Client: What is the target, and where is its site?

Consultant: It is the arsenate reductase ArsC from a Chloroflexota bacterium. The site is a largely acidic patch of helices and adjoining loops.

Client: Here is the target sequence: MTAVATAPARILVLCTGNSCRSIMAEALFRELGDGRVVVQSAGSAPAGRINPRTEQVLDEAGIDHGWARSKSMSEFLDRQFDHVITVCDNAAEACPVFPGPAIRTHWSIPDPALATGAEEEQLVVYRSAMADLRGRIADFLARLDG

And the starting antibody Fv, with heavy (HC) and light (LC) chains each numbered sequentially: VH: EVQLQESGPSLVKPSQTLSLTCSVTGDLISELGWSWIRKFPGNKLEYMGYINVLGKTRYHPSLKSRISITRDTSKNQYYLQLNSVTTEDTATYYCARFSAFYWGQGTSVTVSS VL: DIVLTQSPATLSVTPGDSVSLSCRASQSVGYGLHWYQQKSHESPRLLIKYSDTLNSGIPSRFSGSGSGTDFTLSINSVETEDFGMYFCQQYRDRLLTFGGGTKLEIK

Folding the sequences together gives this model.
Amino acid sequence: MTAVATAPARILVLCTGNSCRSIMAEALFRELGDGRVVVQSAGSAPAGRINPRTEQVLDEAGIDHGWARSKSMSEFLDRQFDHVITVCDNAAEACPVFPGPAIRTHWSIPDPALATGAEEEQLVVYRSAMADLRGRIADFLARLDG
Amino acid sequence: EVQLQESGPSLVKPSQTLSLTCSVTGDLISELGWSWIRKFPGNKLEYMGYINVLGKTRYHPSLKSRISITRDTSKNQYYLQLNSVTTEDTATYYCARFSAFYWGQGTSVTVSS
Amino acid sequence: DIVLTQSPATLSVTPGDSVSLSCRASQSVGYGLHWYQQKSHESPRLLIKYSDTLNSGIPSRFSGSGSGTDFTLSINSVETEDFGMYFCQQYRDRLLTFGGGTKLEIK
Repeated sequence: MTAVATAPARILVLCTGNSCRSIMAEALFRELGDGRVVVQSAGSAPAGRINPRTEQVLDEAGIDHGWARSKSMSEFLDRQFDHVITVCDNAAEACPVFPGPAIRTHWSIPDPALATGAEEEQLVVYRSAMADLRGRIADFLARLDG
Repeated sequence: EVQLQESGPSLVKPSQTLSLTCSVTGDLISELGWSWIRKFPGNKLEYMGYINVLGKTRYHPSLKSRISITRDTSKNQYYLQLNSVTTEDTATYYCARFSAFYWGQGTSVTVSS
Repeated sequence: DIVLTQSPATLSVTPGDSVSLSCRASQSVGYGLHWYQQKSHESPRLLIKYSDTLNSGIPSRFSGSGSGTDFTLSINSVETEDFGMYFCQQYRDRLLTFGGGTKLEIK
């Protein structure tokens, strides 16, 4: 394996609550990034706790998230990022806006916390969101010159 | 509905390699994380390691130089390989789903001459 | 290394008694603590996930509480099938650890 000579790309992933989608994305970036990225996630209106269904679908996949906490994007206003990725559904919610120079990417993903029904039916929605994010993150990483 | 079945030798000589297979039905192993756990005489449990949905592994630090966990998604099986065993490796070995634990029945392995 | 310490090591009770089992983590695990039951000659069975969520199919006499470092498993009105070993477990630190166990036995 050739060592990467350049600094890793600095990524901020945003959603509203920082309890589902952006947590999944941060976890997947950490697992798939392999030294190419340094990632943080935050929310415009943080929920304060990682959603237990988010934790369950990450755990059943064996993806580490012990570092995760629900955070306000205000914690990162004095930080510089190369990429800011929003993972919210424009049709259903106001997506967060983060100031400063960064390449902006938007992934429209419905909030799985809005799912209803029995627990197993709700978990299907969380698994679907994670699978969608996995594909987008793999594509994103493939486009980085690492 | 999910079933895990361990198979492999019940007796292994010191310095040899212990090889176990976990056969899974009711889930696709490519979609979940899977682990190996052992129970020593005296009922102490030790988590040996896991392979996650992405094929990445993590091992208990005390075993890291001797352990390998792999999978074959076409057979819906995953494997434990433990090199250079000693009598201290005598235990009941379980395969298990990582989260929402489903455990196999366990297989007893004795390491002796 | 997160160490899980369970107490008591053995708890002797009469069916119908209510009991509490303790698990203490050496570092905070948030809500990421789970409780298992293992009876003789059986595989471990998940009782409580994420500190306080009852697993599907587990009787409601089981409950869990706590966060951070101190956790409790409670059994309201112990039944004869409840005797056996109880383990707490965490995997917040990417490497799972188990407590030493509490044996629940008939008095």

Consultant: Every structure and binding outcome here is computed, and none is measured.

Client: What does isoleucine in place of HC Val53 do?

Consultant: It is predicted to be neutral. Both residues touch target Ala61 and Ile63 and share a backbone hydrogen bond with Ala61. Isoleucine's backbone also bonds to target Arg134, while LC Arg92 loses its bond to target Gly66. The starting design remains the reference.

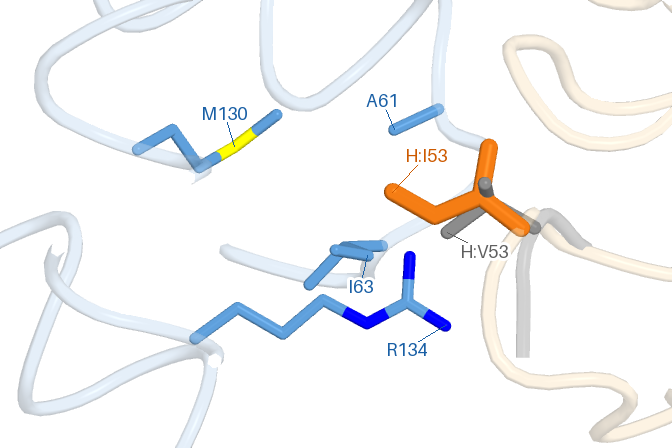
Isoleucine in place of HC Val53 near target Ala61, Ile63 and Arg134, with the old side chain gray, the new orange and the target blue. These views use one predicted model apiece and draw its polar contacts as dashes; the description keeps to bonds found in a majority of the models.

Client: And methionine in place of LC Tyr50?

Consultant: Computed binding goes down sharply. This CDR-L2 tyrosine lies against target Glu55 and Gln56, hydrogen bonding to their backbones and to Asp59. The mutant cannot be placed reliably, suggesting that the ring and hydroxyl help anchor the antibody.

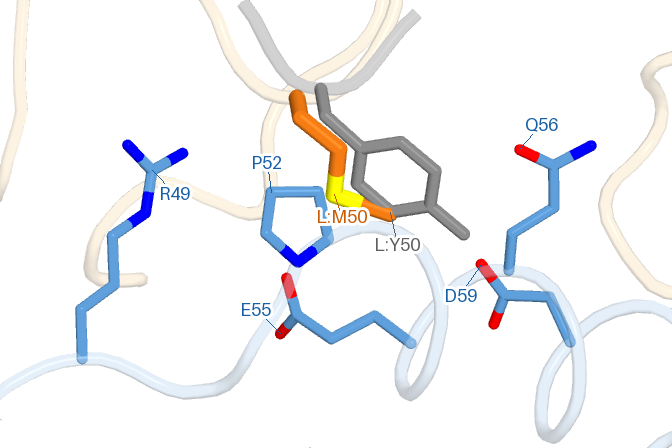
Methionine in place of LC Tyr50, with target Glu55, Gln56 and Asp59.

Client: Methionine in place of HC Phe98?

Consultant: The modelled interaction gets stronger. This CDR-H3 position keeps touching target Gly62 but trades Asp59 for Glu60, and LC Arg94 stops packing against target Asp64. A flexible chain may fit here better than a rigid ring. This mutant becomes the reference.

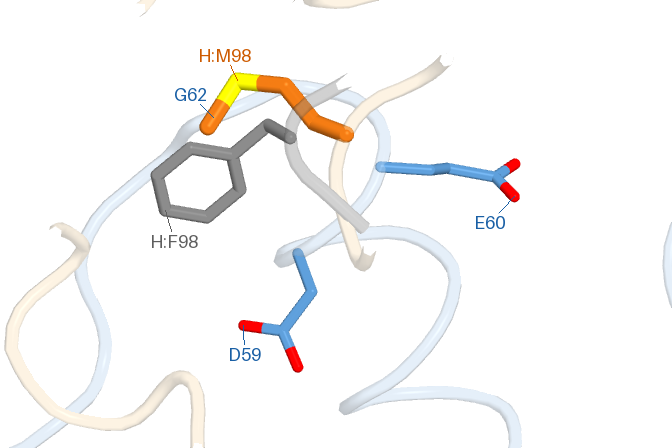
Methionine in place of HC Phe98, with target Asp59, Glu60 and Gly62.

Client: On that background, what about isoleucine in place of HC Val53?

Consultant: Computed binding again holds level. Contacts with target Ala61 and Ile63 persist, and neighbouring HC Leu54 now reaches Ile63 too. The extra carbon seems tolerated but unnecessary, so valine stays.

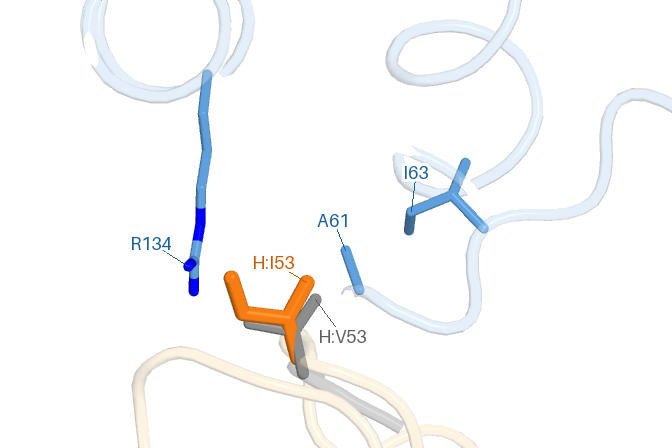
Isoleucine in place of HC Val53, with target Ala61, Ile63 and Arg134.

Client: How does glutamine in place of HC Asn52 fare?

Consultant: It performs like the reference in silico. The longer amide still bonds to target Glu31 and touches Gly62, but loses the hydrogen bond to Gly62's backbone. A new salt bridge from HC Lys56 to target Glu31 may compensate. Asparagine stays.

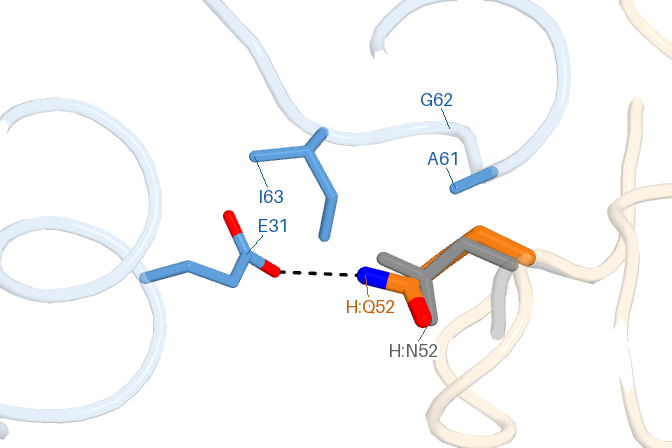
Glutamine in place of HC Asn52, with target Glu31 and Gly62.

Client: Tyrosine in place of HC Arg58?

Consultant: That is predicted to be beneficial. Arginine has no lasting target contact from this CDR-H2 position, whereas tyrosine rests against target Glu31 and hydrogen bonds to it, probably explaining the gain. HC Tyr50 also meets target Gly62, and LC Asp93 gains a backbone bond to target Asp64, despite their like charges. The reference now carries HC Tyr58 and Met98.

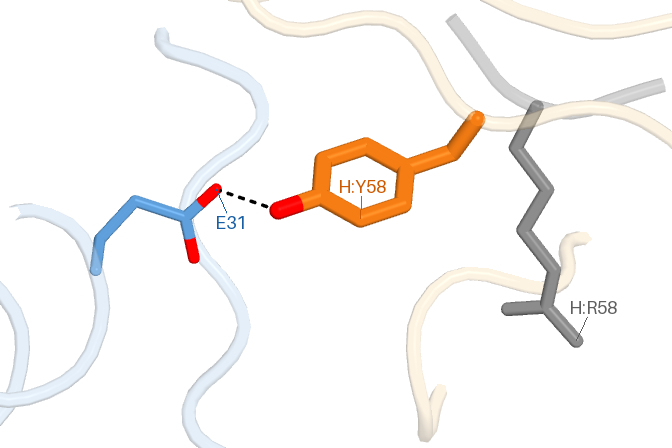
Tyrosine in place of HC Arg58, with target Glu31.

Client: What about phenylalanine in place of LC Tyr50?

Consultant: This mutant underperforms in silico. The ring still covers target Glu55 and Gln56, and the residue adds contact with Pro52 and a backbone bond to Arg49. However, the hydrogen bonds to Gln56 and Asp59 disappear, which suggests that the hydroxyl matters.

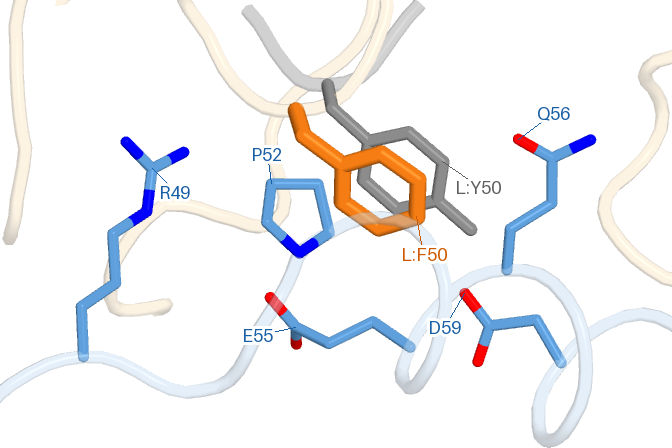
Phenylalanine in place of LC Tyr50, with target Arg49, Pro52, Glu55, Gln56 and Asp59.

Client: Arginine in place of LC Tyr91?

Consultant: The modelled interaction is about as strong as before. In CDR-L3, tyrosine leans on target Asp59. Arginine keeps that contact and adds salt bridges to Glu55 and Asp59 and a hydrogen bond to His65, while LC Asp93 loses its bond to target Asp64. The cost of stripping water from the charges may cancel their attraction. Tyrosine stays.

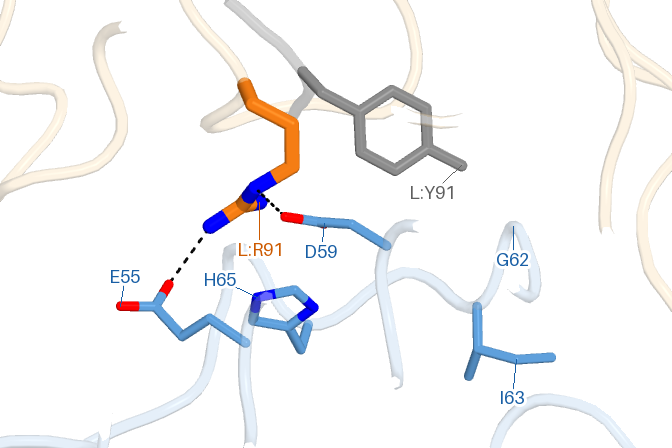
Arginine in place of LC Tyr91, with target Glu55, Asp59 and His65.

Client: And aspartate in place of HC Leu54?

Consultant: Expect a much weaker binder. Leucine nestles against target Glu31, Leu32, Ile63 and Arg134. Aspartate pairs with Arg134 but abandons that packing and puts a negative charge near Glu31. HC Asn52 and Val53 lose contacts too. This spot appears to need a hydrophobic side chain.

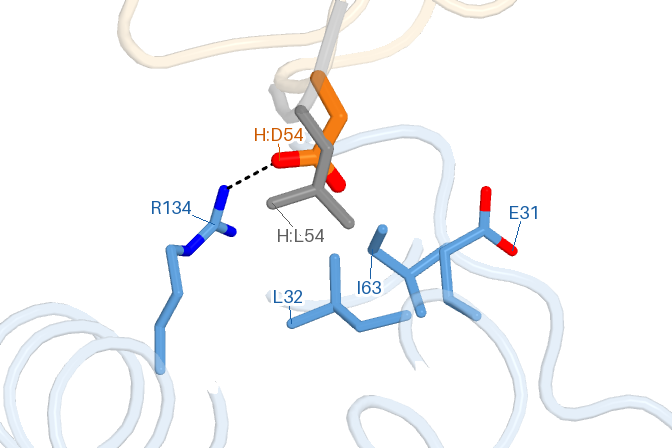
Aspartate in place of HC Leu54, with target Glu31, Leu32, Ile63 and Arg134.

Client: Leucine in place of HC Gly33?

Consultant: It is predicted to be strongly deleterious. This CDR-H1 glycine makes a backbone-to-backbone hydrogen bond with target Glu60, and with leucine no dependable arrangement emerges. Such a close approach probably leaves little room for a side chain.

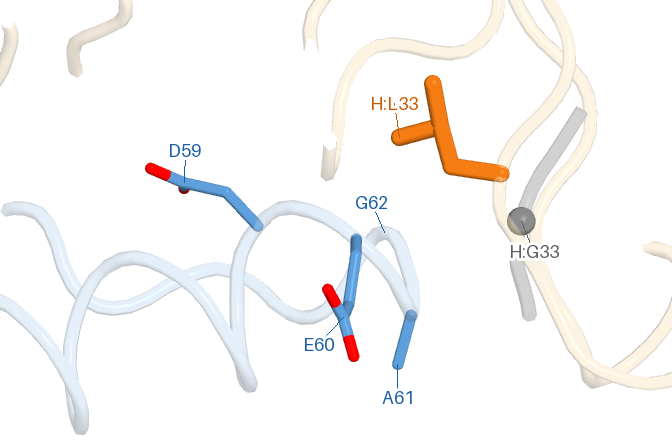
Leucine in place of HC Gly33, with target Asp59, Glu60, Ala61 and Gly62.

Client: Next door, glycine in place of HC Leu32?

Consultant: Computed binding hardly moves. Leucine sits against target Glu60, whereas glycine only grazes Glu60 and Ala61. HC Arg97 now packs against Glu60, perhaps filling in. Leucine seems dispensable, but the reference keeps it.

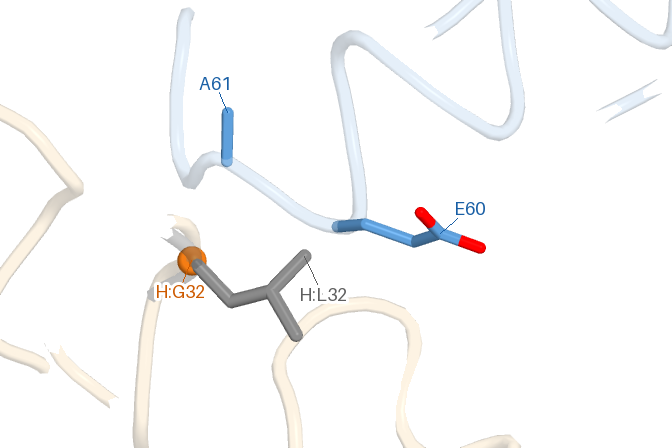
Glycine in place of HC Leu32, with target Glu60 and Ala61.

Client: What happens with leucine in place of HC Arg97?

Consultant: The modelled interaction gets far weaker. This CDR-H3 arginine forms a salt bridge with target Glu60, though it also lies near the like-charged Arg127. Leucine scarcely reaches Glu60, and LC Asp93 loses its bond to target Asp64. Either the lost charge or the added nonpolar group could be responsible.

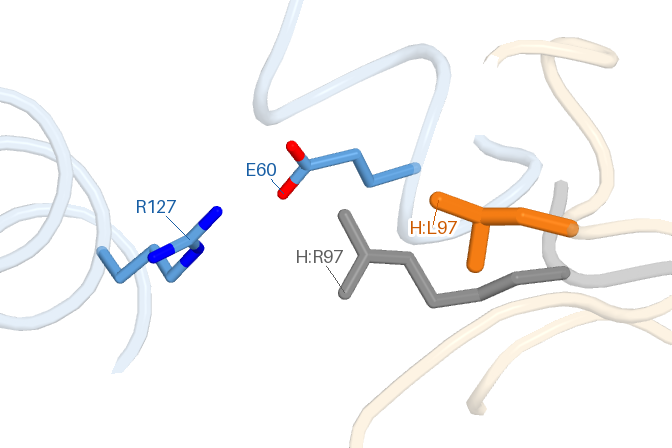
Leucine in place of HC Arg97, with target Glu60 and Arg127.

Client: Proline in place of HC Ser99?

Consultant: It outperforms the reference in silico. Both residues touch target Asp59, so the contacts do not explain the gain; proline may stiffen CDR-H3 in a useful shape. HC Pro99 joins Tyr58 and Met98 in the reference.

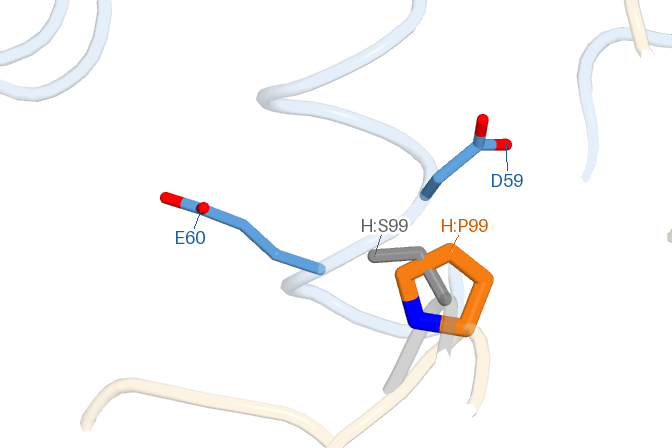
Proline in place of HC Ser99, with target Asp59 and Glu60.

Client: And arginine back in place of HC Tyr58?

Consultant: Computed binding goes down. The packing and hydrogen bond with target Glu31 vanish, and arginine again finds no steady partner. HC Pro99 gains contact with target Glu60, apparently too little to compensate.

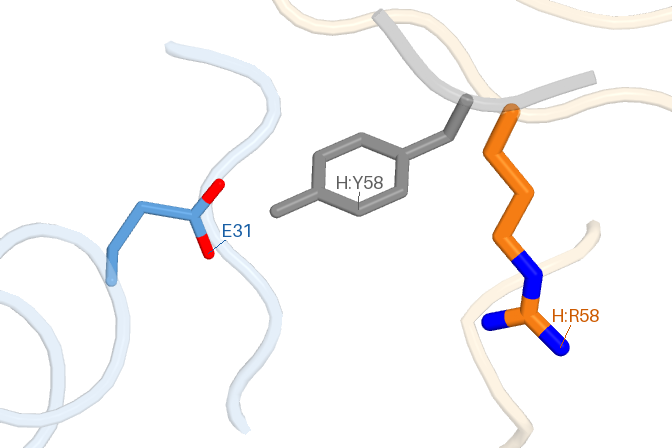
Arginine in place of HC Tyr58, with target Glu31.

Client: With HC Pro99 present, what does leucine in place of HC Gly33 do?

Consultant: The mutant is expected to be a weaker binder. Leucine touches target Ala61, but the backbone bond to Glu60 is gone, and HC Leu32, Tyr50 and Asn52 each lose a contact. LC Tyr50 and Asp52 gain interactions with target Arg49, suggesting that the added bulk shifts the antibody.

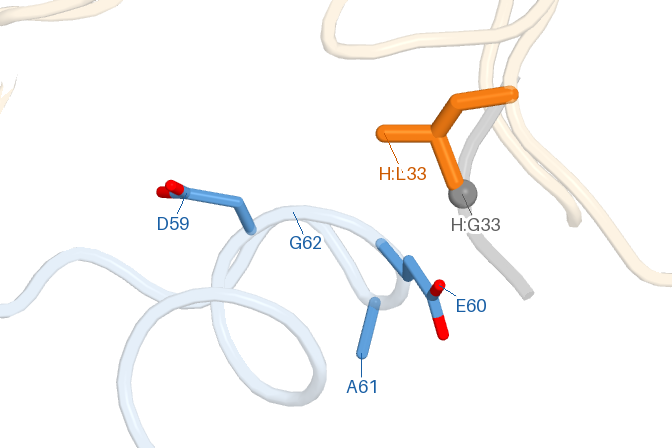
Leucine in place of HC Gly33, with target Asp59, Glu60, Ala61 and Gly62.

Client: Glutamine in place of HC Arg97?

Consultant: It is predicted to be neutral, so arginine stays. Glutamine only brushes target Glu60, giving up both the salt bridge and the likely repulsion from Arg127. The bridge therefore seems optional. Leucine's problem may instead be its nonpolar, branched side chain, though it was compared with an earlier reference.

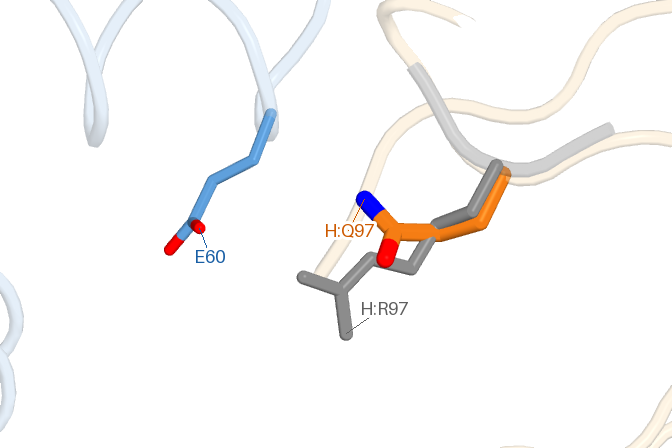
Glutamine in place of HC Arg97, with target Glu60.

Client: Which design is best overall?

Consultant: The one with HC Tyr58, Met98 and Pro99. It far outperforms the start in silico, and its interface is modelled with confidence: VH: EVQLQESGPSLVKPSQTLSLTCSVTGDLISELGWSWIRKFPGNKLEYMGYINVLGKTYYHPSLKSRISITRDTSKNQYYLQLNSVTTEDTATYYCARMPAFYWGQGTSVTVSS VL: DIVLTQSPATLSVTPGDSVSLSCRASQSVGYGLHWYQQKSHESPRLLIKYSDTLNSGIPSRFSGSGSGTDFTLSINSVETEDFGMYFCQQYRDRLLTFGGGTKLEIK

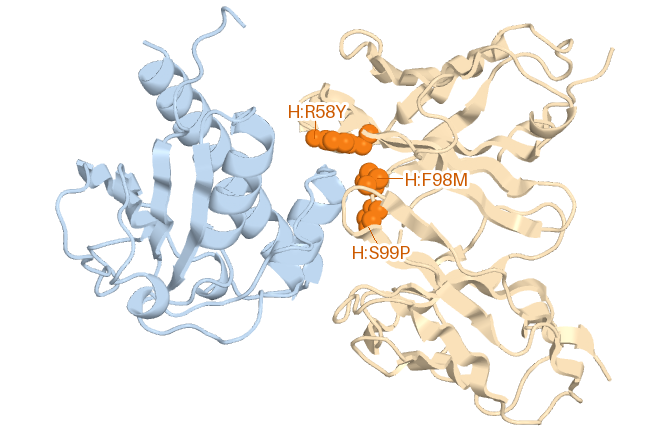
The final complex, with the target pale blue, the binder pale orange and the side chains that differ from the start as orange spheres.

Client: So what does this target want from a binder?

Consultant: The predictions favor close contact with the target from Glu55 to Asp64, plus a hold around Glu31. They call for tyrosine at LC position 50 to bond with target Asp59, glycine at HC 33 to approach Glu60, leucine at HC 54 against Leu32 and Arg134, and tyrosine at HC 58 for Glu31. In CDR-H3 they favor a polar residue at 97, methionine at 98 and proline at 99. HC 32, 52 and 53 and LC 91 tolerate the substitutions tried.

They argue against bulk at HC 33, an acid at HC 54, leucine at HC 97 and losing the LC Tyr50 hydroxyl. Although the site is acidic, positive charge alone does not improve computed binding: fit and well-placed hydrogen bonds appear to matter more.